# Side-chain changes in a minibinder against ribonuclease VapC

The target was ribonuclease VapC from Geodermatophilaceae.

Target sequence: MTLVVDSSAVVAALVNDGPEGDWAREAMEGQPLAAPAHLFVEVSNSLRRNVMAGHLTRDVAALAHHDLAQLRVAVFGFEPFAERVWELHPTVTAYDAAYVALAEELDVPVVTLDRRLARANGPTCTFLTPD

Starting binder sequence: MRRRRRRYRLSEYTLDELQRANKEYQEEYYEELKELGKELEKDIKDSPTREERKETRRKYREKFKELSEEYREFWREYLRELRRAAREERRRER

The two are predicted to dock like this:
């Protein structure tokens, strides 16, 4: 089953050695992945923040960033989803709404570690979380 | 779309052949998913009114649903045959 993956799921799969990382890798294993194009920038920025905060070493983050560039994801442009993204604005950020709108169009779940997103009013897709 | 099974004969495959067939199927599915996404993007640009864009999205939602159903059918058969092939490997090792 195709899965839409958000940046939290991808970051966990790339760098989290604990249970949430194990969950993310297992949830995505063997499944086709889809995402909005901004996924890569979001993950790249998250890796940067973790290095600046001392949560990742520079070497680990560099390897993860290389793996990010190799990640096989069907990338979707913004324009088909622009109206739905705006409809979601009362309860969902535009960054998150793009993942939701894509998942609604494909009729597939969003894989996320963001529990606020998973519980937000507005989305009609299902969410896969580690709970 | 012409993605039903694609004439894989999974029931006769070894574990290695099944894994190779699955890899090939996943690559084909991925390319078709990306192609549909590009087609949706083009048709949205050619849908100047809100109602035309809504209809375009409905059309593609049906196409994505069909592709997903073919994937689920392949995946179900693959898992069944993976279990069969694993049992056969164990028998040969006895």
């Amino acid at each position: 089953m195709t899965l839409v993956v958000d940046s939290s799921a991808v970051v966990a799969a790339l760098v989290n050695d604990g249970p949430e990382g194990d969950w993310a890798r297992e949830a995505m294993e063997g499944q086709p992945l889809a995402a909005p194009a901004h996924l890569f920038v979001e993950v790249s920025n998250s890796l940067r923040r973790n290095v600046m905060a001392g949560h990742l070493t520079r070497d680990v983050a560099a390897l993860a960033h290389h793996d990010l560039a190799q990640l096989r994801v069907a990338v979707f442009g913004f324009e088909p989803f622009a109206e739905r993204v705006w409809e979601l604005h009362p309860t969902v950020t535009a960054y998150d709404a793009a993942y939701v709108a894509l998942a609604e169009e494909l009729d597939v779940p969003v894989v996320t570690l963001d529990r606020r997103l998973a519980r937000a009013n507005g989305p009609t897709c299902t969410f896969l979380t580690p709970d | 779309m012409r993605r039903r099974r694609r004439r894989y004969r999974l029931s006769e495959y070894t574990l290695d052949e099944l894994q190779r067939a699955n890899k090939e199927y996943q690559e084909e599915y991925y390319e078709e998913l990306k192609e549909l996404g590009k087609e949706l993007e083009k048709d949205i640009k050619d849908s100047p009114t809100r109602e035309e864009r809504k209809e375009t999205r409905r059309k593609y939602r049906e196409k994505f649903k069909e592709l997903s159903e073919e994937y689920r059918e392949f995946w179900r058969e693959y898992l069944r045959e993976l279990r069969r092939a694993a049992r056969e490997e164990r028998r040969r090792e006895r």

All structures and outcomes described here were predicted by computation rather than measured.

## Step 1: K34E/K45R

With K34E/K45R, the design ranked far better than the start, and both changes were kept. The starting binder had no reliable placement on the target. Now Glu34, in the binder's first helix, formed a salt bridge with target Arg72, lay against Ala74 and hydrogen-bonded to the Val75 backbone. Further along, binder Arg45 paired with target Glu79. Reversing the charge near Arg72 plausibly turned repulsion into attraction, although this step did not separate the changes.

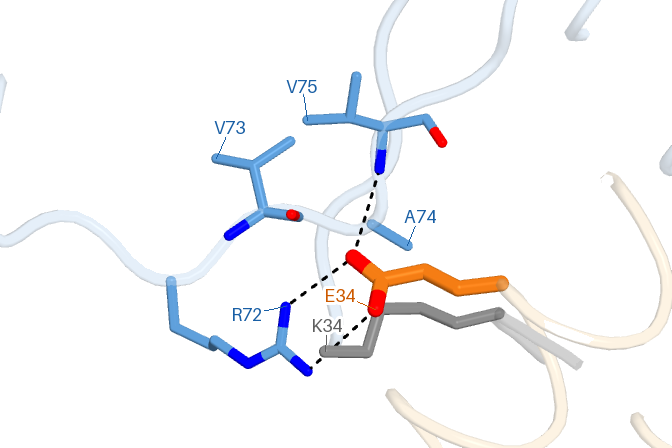
K34E beside target Arg72, Val73, Ala74 and Val75, with the old side chain gray, the new one orange and target residues blue. The close-ups each come from a single predicted structure, whose polar contacts are dashed; the discussion ignores those that don't recur across predictions.

## Step 2: E34D/F64L

E34D/F64L greatly reduced predicted binding and was discarded. The binder could no longer be placed with confidence. Aspartate may have been too short to reach target Arg72, and leucine may have fitted poorly where Phe64, in the binder's second helix, had covered target Phe76, Glu105 and Leu106.

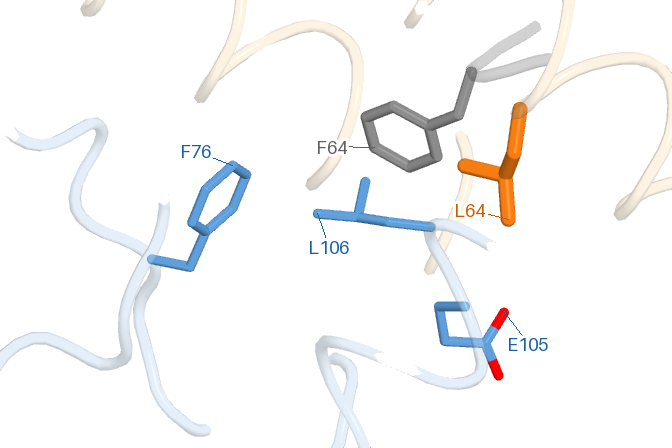
F64L with target Phe76, Glu105 and Leu106.

## Step 3: E27Q/E34M

The E27Q/E34M variant ranked worse than the best design so far. Both binder glutamates had formed salt bridges with target Arg72. Gln27 only grazed that arginine, and Met34 retained just the contact with target Ala74, suggesting that negative charge was useful here.

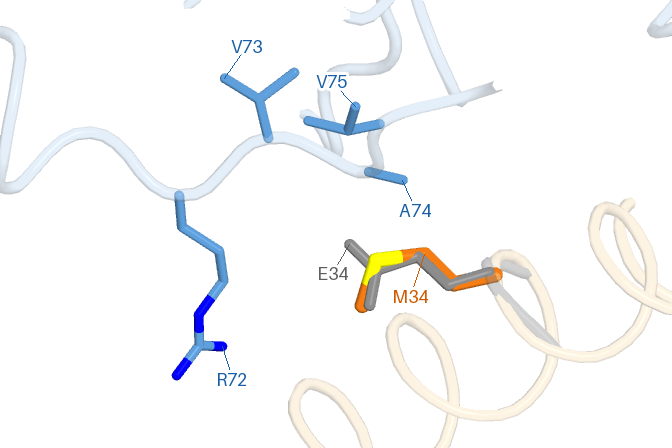
E34M with target Arg72 through Val75.

## Step 4: L40Y

L40Y was predicted to be harmful. Binder Leu40 had rested against target Pro80 and Glu105. Tyrosine kept these contacts, reached Phe81 and hydrogen-bonded to Glu105, but binder Phe64 lost its own contact with Glu105. The larger ring may have disturbed neighboring packing.

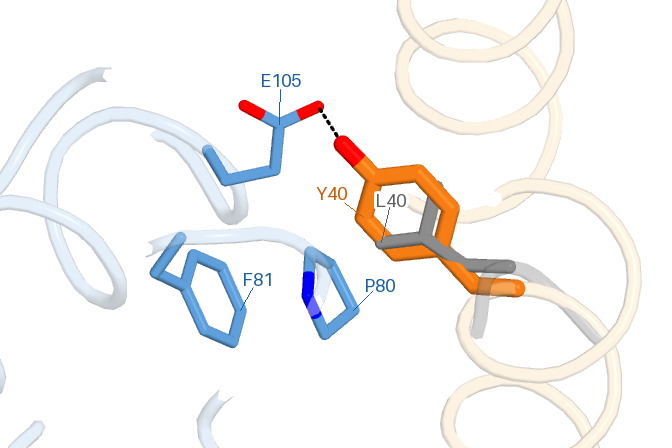
L40Y beside target Pro80, Phe81 and Glu105.

## Step 5: L40P/R45N

Predicted affinity was much lower with L40P/R45N, and no dependable binding arrangement emerged. Proline probably distorted the first helix where it met target Pro80, while neutral asparagine could not reproduce the salt bridge to target Glu79.

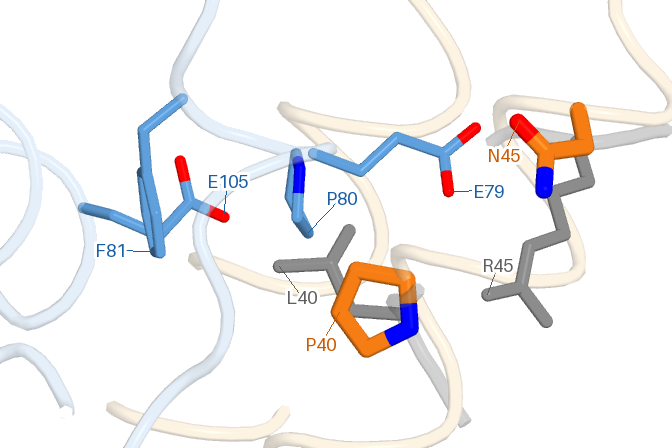
L40P/R45N overlaid on the earlier design's pose, with target Glu79, Pro80, Phe81 and Glu105.

## Step 6: Y30R/R50A

Y30R/R50A ranked far worse, leaving the binder's position uncertain. Binder Tyr30 had nestled among target Pro32, Arg72, Val73 and Ala74, hydrogen-bonding to the backbones of Leu33 and Arg72. Arginine would lack the ring and bring like charge toward Arg72. Losing the salt bridge between binder Arg50 and target Glu87 may also have contributed.

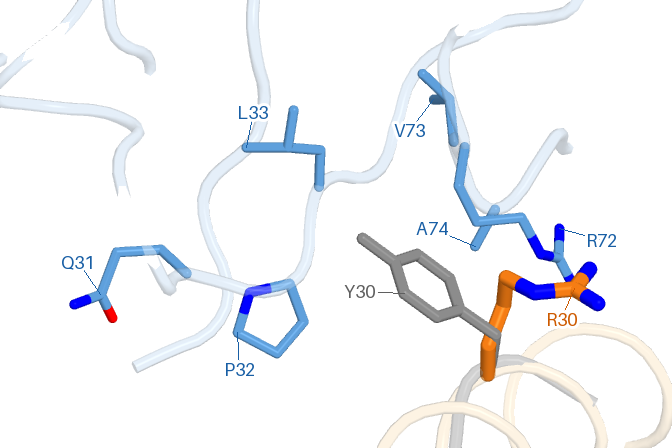
Y30R superimposed on the earlier design's pose, with target Gln31 through Leu33 and Arg72 through Ala74.

## Step 7: Y30I/E34W

Together, Y30I/E34W were predicted to be very harmful. Binder Ile30 still touched target Pro32 and Ala74 but lacked tyrosine's hydrogen bonds. Binder Trp34 lay on target Ala74 and Val75 and kept the backbone hydrogen bond, without the salt bridge. Neither now engaged target Arg72, and new contacts from binder Gln26 and Arg57 apparently did not compensate.

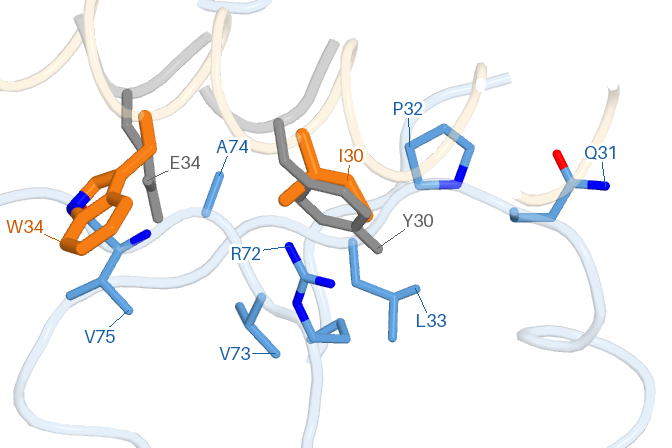
Y30I/E34W with target Gln31 through Leu33 and Arg72 through Val75.

## Step 8: E41L

E41L lowered predicted affinity. Binder Glu41 had touched target Pro80 while sitting near the like charge of Glu79. Leucine removed that mismatch and contacted target Phe76, Pro80, Phe81 and Glu105, but the binder shifted. Despite gains elsewhere, binder Tyr29, Leu33 and Glu34 lost interactions with target Thr2, Phe76 and Arg72, respectively. Better local packing seemed to come at the expense of the overall fit.

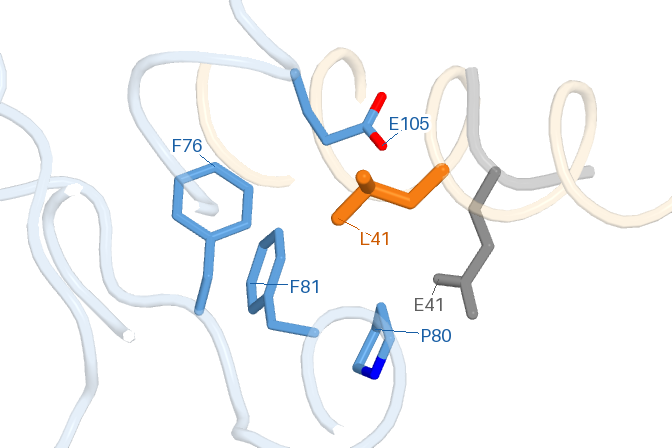
E41L with target Phe76, Pro80, Phe81 and Glu105, the old binder overlaid on the new pose.

## Step 9: F64G

The single change F64G ranked far worse. Glycine scarcely reached target Glu105 and Leu106, the contact with Phe76 disappeared, and the binder moved. The likely cost was the loss of a large nonpolar surface, perhaps compounded by glycine's tendency to loosen helices.

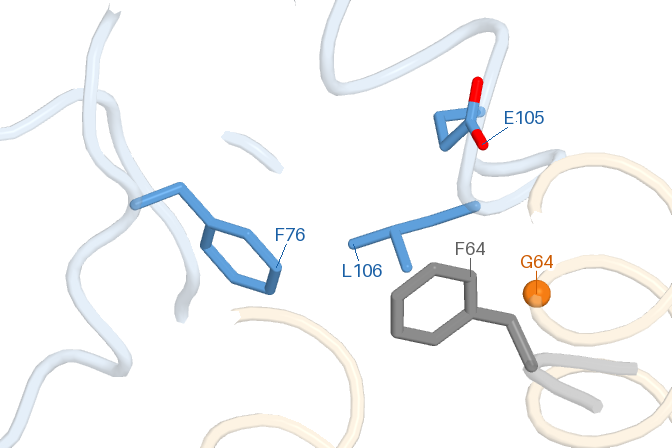
F64G beside target Phe76, Glu105 and Leu106.

## Step 10: R45S/Y71L

R45S/Y71L sharply reduced predicted binding, so the step 1 design remained the best so far. No convincing complex was obtained. The changes removed both the charge that paired with target Glu79 and the second-helix ring that lay against target Pro32, and their effects could not be separated here.

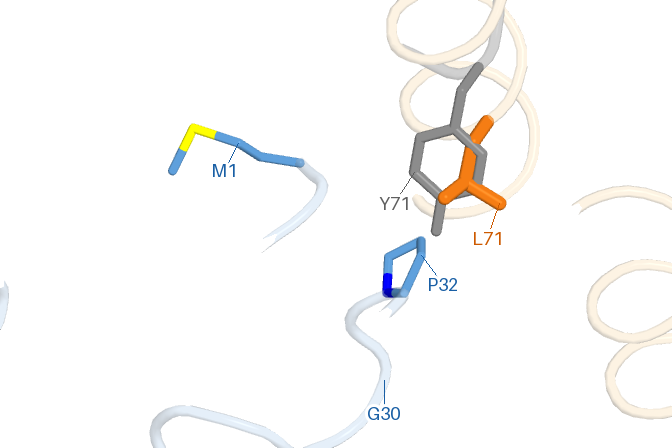
Y71L with target Met1, Gly30 and Pro32.

## Step 11: Y71F

Y71F improved predicted binding and was carried forward. Phenylalanine preserved the contact with target Pro32 and added one with Met1. Meanwhile, binder Gln26 hydrogen-bonded to the backbone of target Gly30, and binder Trp75 settled against that glycine. Without its hydroxyl, the ring may have sat more comfortably on this largely nonpolar patch.

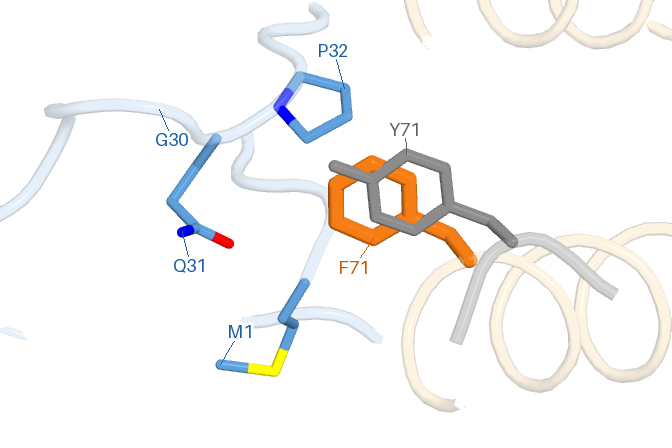
Y71F with target Met1, Gly30, Gln31 and Pro32.

## Step 12: E31K

Predicted binding was essentially unchanged by E31K, which was not retained. Glutamate and lysine alike only brushed target Arg72, so this first-helix position was probably too peripheral for its charge to matter.

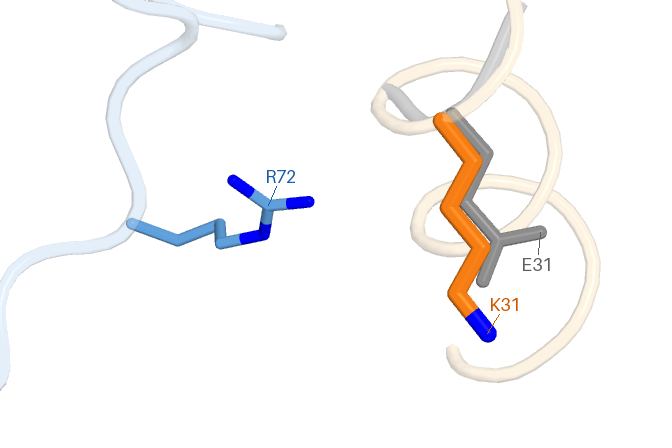
E31K beside target Arg72.

## Step 13: R45F

R45F was predicted to be harmless, but offered no clear gain and was not adopted. Phenylalanine made no lasting target contact, so the salt bridge to target Glu79 vanished, as did a backbone hydrogen bond between binder Arg61 and target Glu105. Binder Arg45 thus appeared dispensable, hinting that the accompanying changes mattered more in steps 1, 5 and 10.

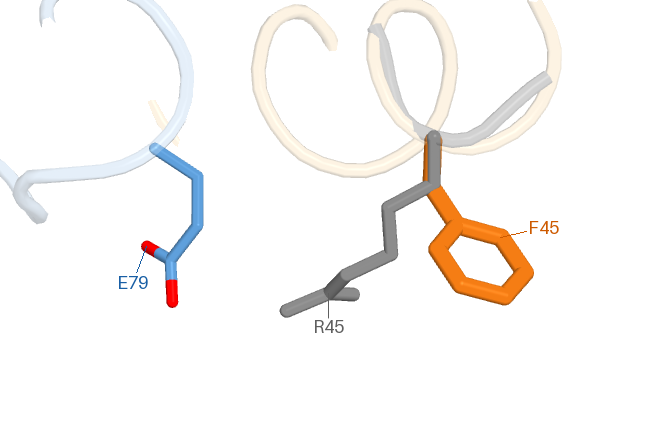
R45F beside target Glu79.

## Step 14: F71I

With F71I, the design ranked worse. Isoleucine lost target Met1 and hardly reached Pro32, while binder Trp75 came away from target Gly30. A shorter, branched side chain seemed a poor substitute for the flat ring, despite being nonpolar.

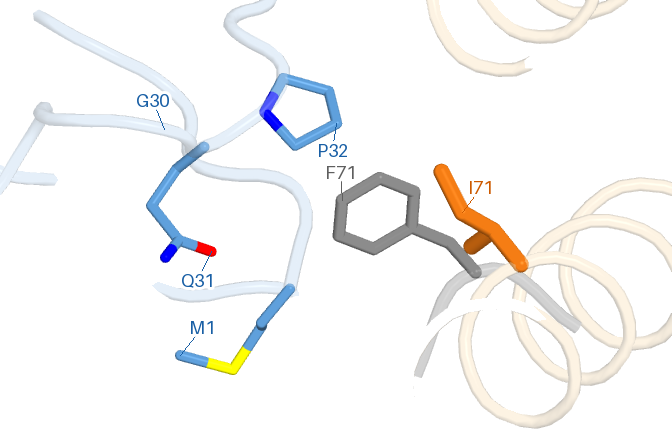
F71I with target Met1, Gly30, Gln31 and Pro32.

## Step 15: R57Y/F71L

R57Y/F71L gave much lower predicted affinity, with no trustworthy placement of the binder. Tyrosine could not replace the salt bridge from binder Arg57 to target Glu83, and leucine lacked the ring that had covered target Met1 and Pro32. Either loss could have been responsible.

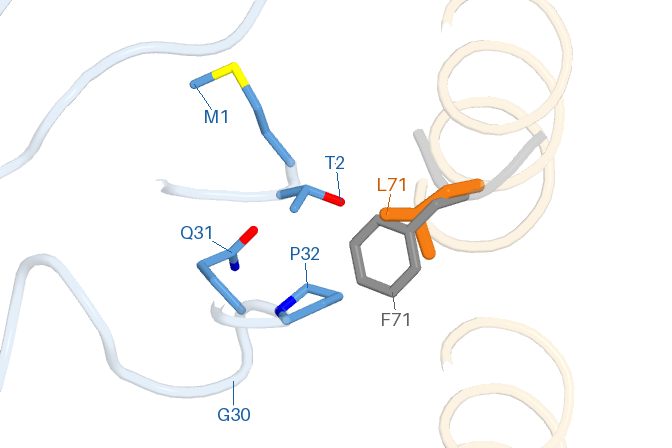
F71L overlaid on the earlier design's pose, with target Met1, Thr2 and Gly30 through Pro32.

## Step 16: R45Q/F71R

The pair R45Q/F71R was predicted to be strongly harmful, and the binding arrangement again became uncertain. Since the salt bridge to target Glu79 had been expendable in step 13, the likelier cause was charged arginine replacing the ring beside target Met1 and Pro32.

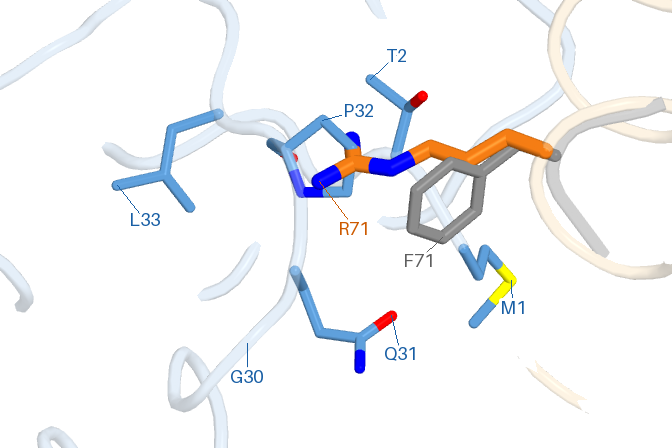
F71R superimposed on the earlier design's pose, with target Met1, Thr2 and Gly30 through Leu33.

## Step 17: Y60F/L79Q

Y60F/L79Q ranked better than the best design so far, and both changes were kept. In the binder's second helix, Tyr60 had only skimmed target Glu105, whereas Phe60 pressed against Phe76, Glu105 and Leu106. Binder Arg57 switched its salt bridge from target Glu83 to Glu105 and hydrogen-bonded to the Pro80 backbone, while binder Arg61 lost some contact with Glu105. Binder position 79 had no persistent target contact before or after. Y60F was therefore the more plausible contributor, although it was never tested alone.

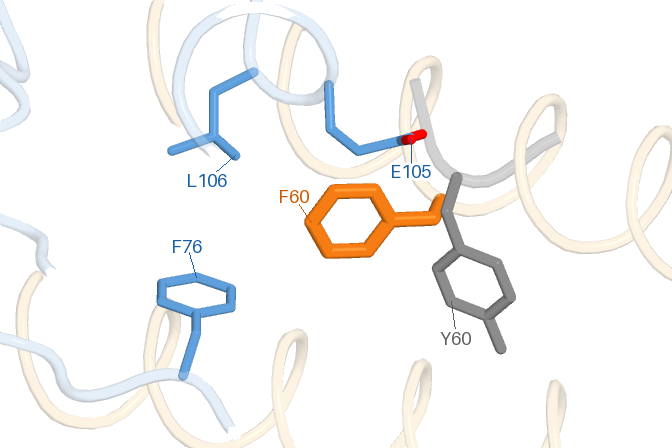
Y60F with target Phe76, Glu105 and Leu106.

## The resulting design: K34E/K45R/Y60F/Y71F/L79Q

The best design overall combined the changes from steps 1, 11 and 17. It ranked far better than the start and had a confidently predicted interface.

Final binder sequence: MRRRRRRYRLSEYTLDELQRANKEYQEEYYEELEELGKELEKDIRDSPTREERKETRRKFREKFKELSEEFREFWREYQRELRRAAREERRRER

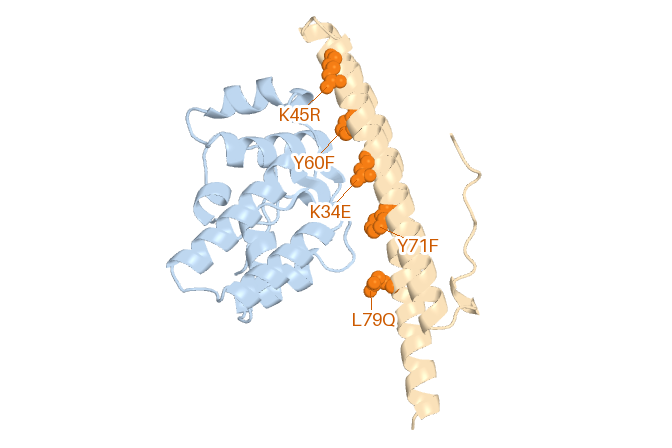
The whole final complex, with the target pale blue, the binder pale orange and side chains that differ from the start as orange spheres.

## What the predictions favored

On the binder's first helix, the predictions favored tyrosine at position 30, combining ring packing with hydrogen bonds to the target backbone, and glutamates at 27 and 34, paired with target Arg72. Support for these came from combined changes. Near target Pro80, binder Leu40 and Glu41 fared better than the replacements tried.

On the second helix, phenylalanine was favored at positions 60 and 64, over the target patch around Phe76 and Leu106, and at 71, against target Pro32. In the final model, binder arginines 50, 53, 57 and 61 complemented target Glu83 and Glu105. Binder positions 31 and 45 each tolerated a very different side chain.

The predictions argued against removing the acidic partners of target Arg72, replacing the binder's rings at 30, 64 or 71 with nonaromatic side chains, and putting proline or glycine at helical contact positions. Extra local contacts, as at binder positions 40 and 41, were disfavored when established contacts were lost elsewhere.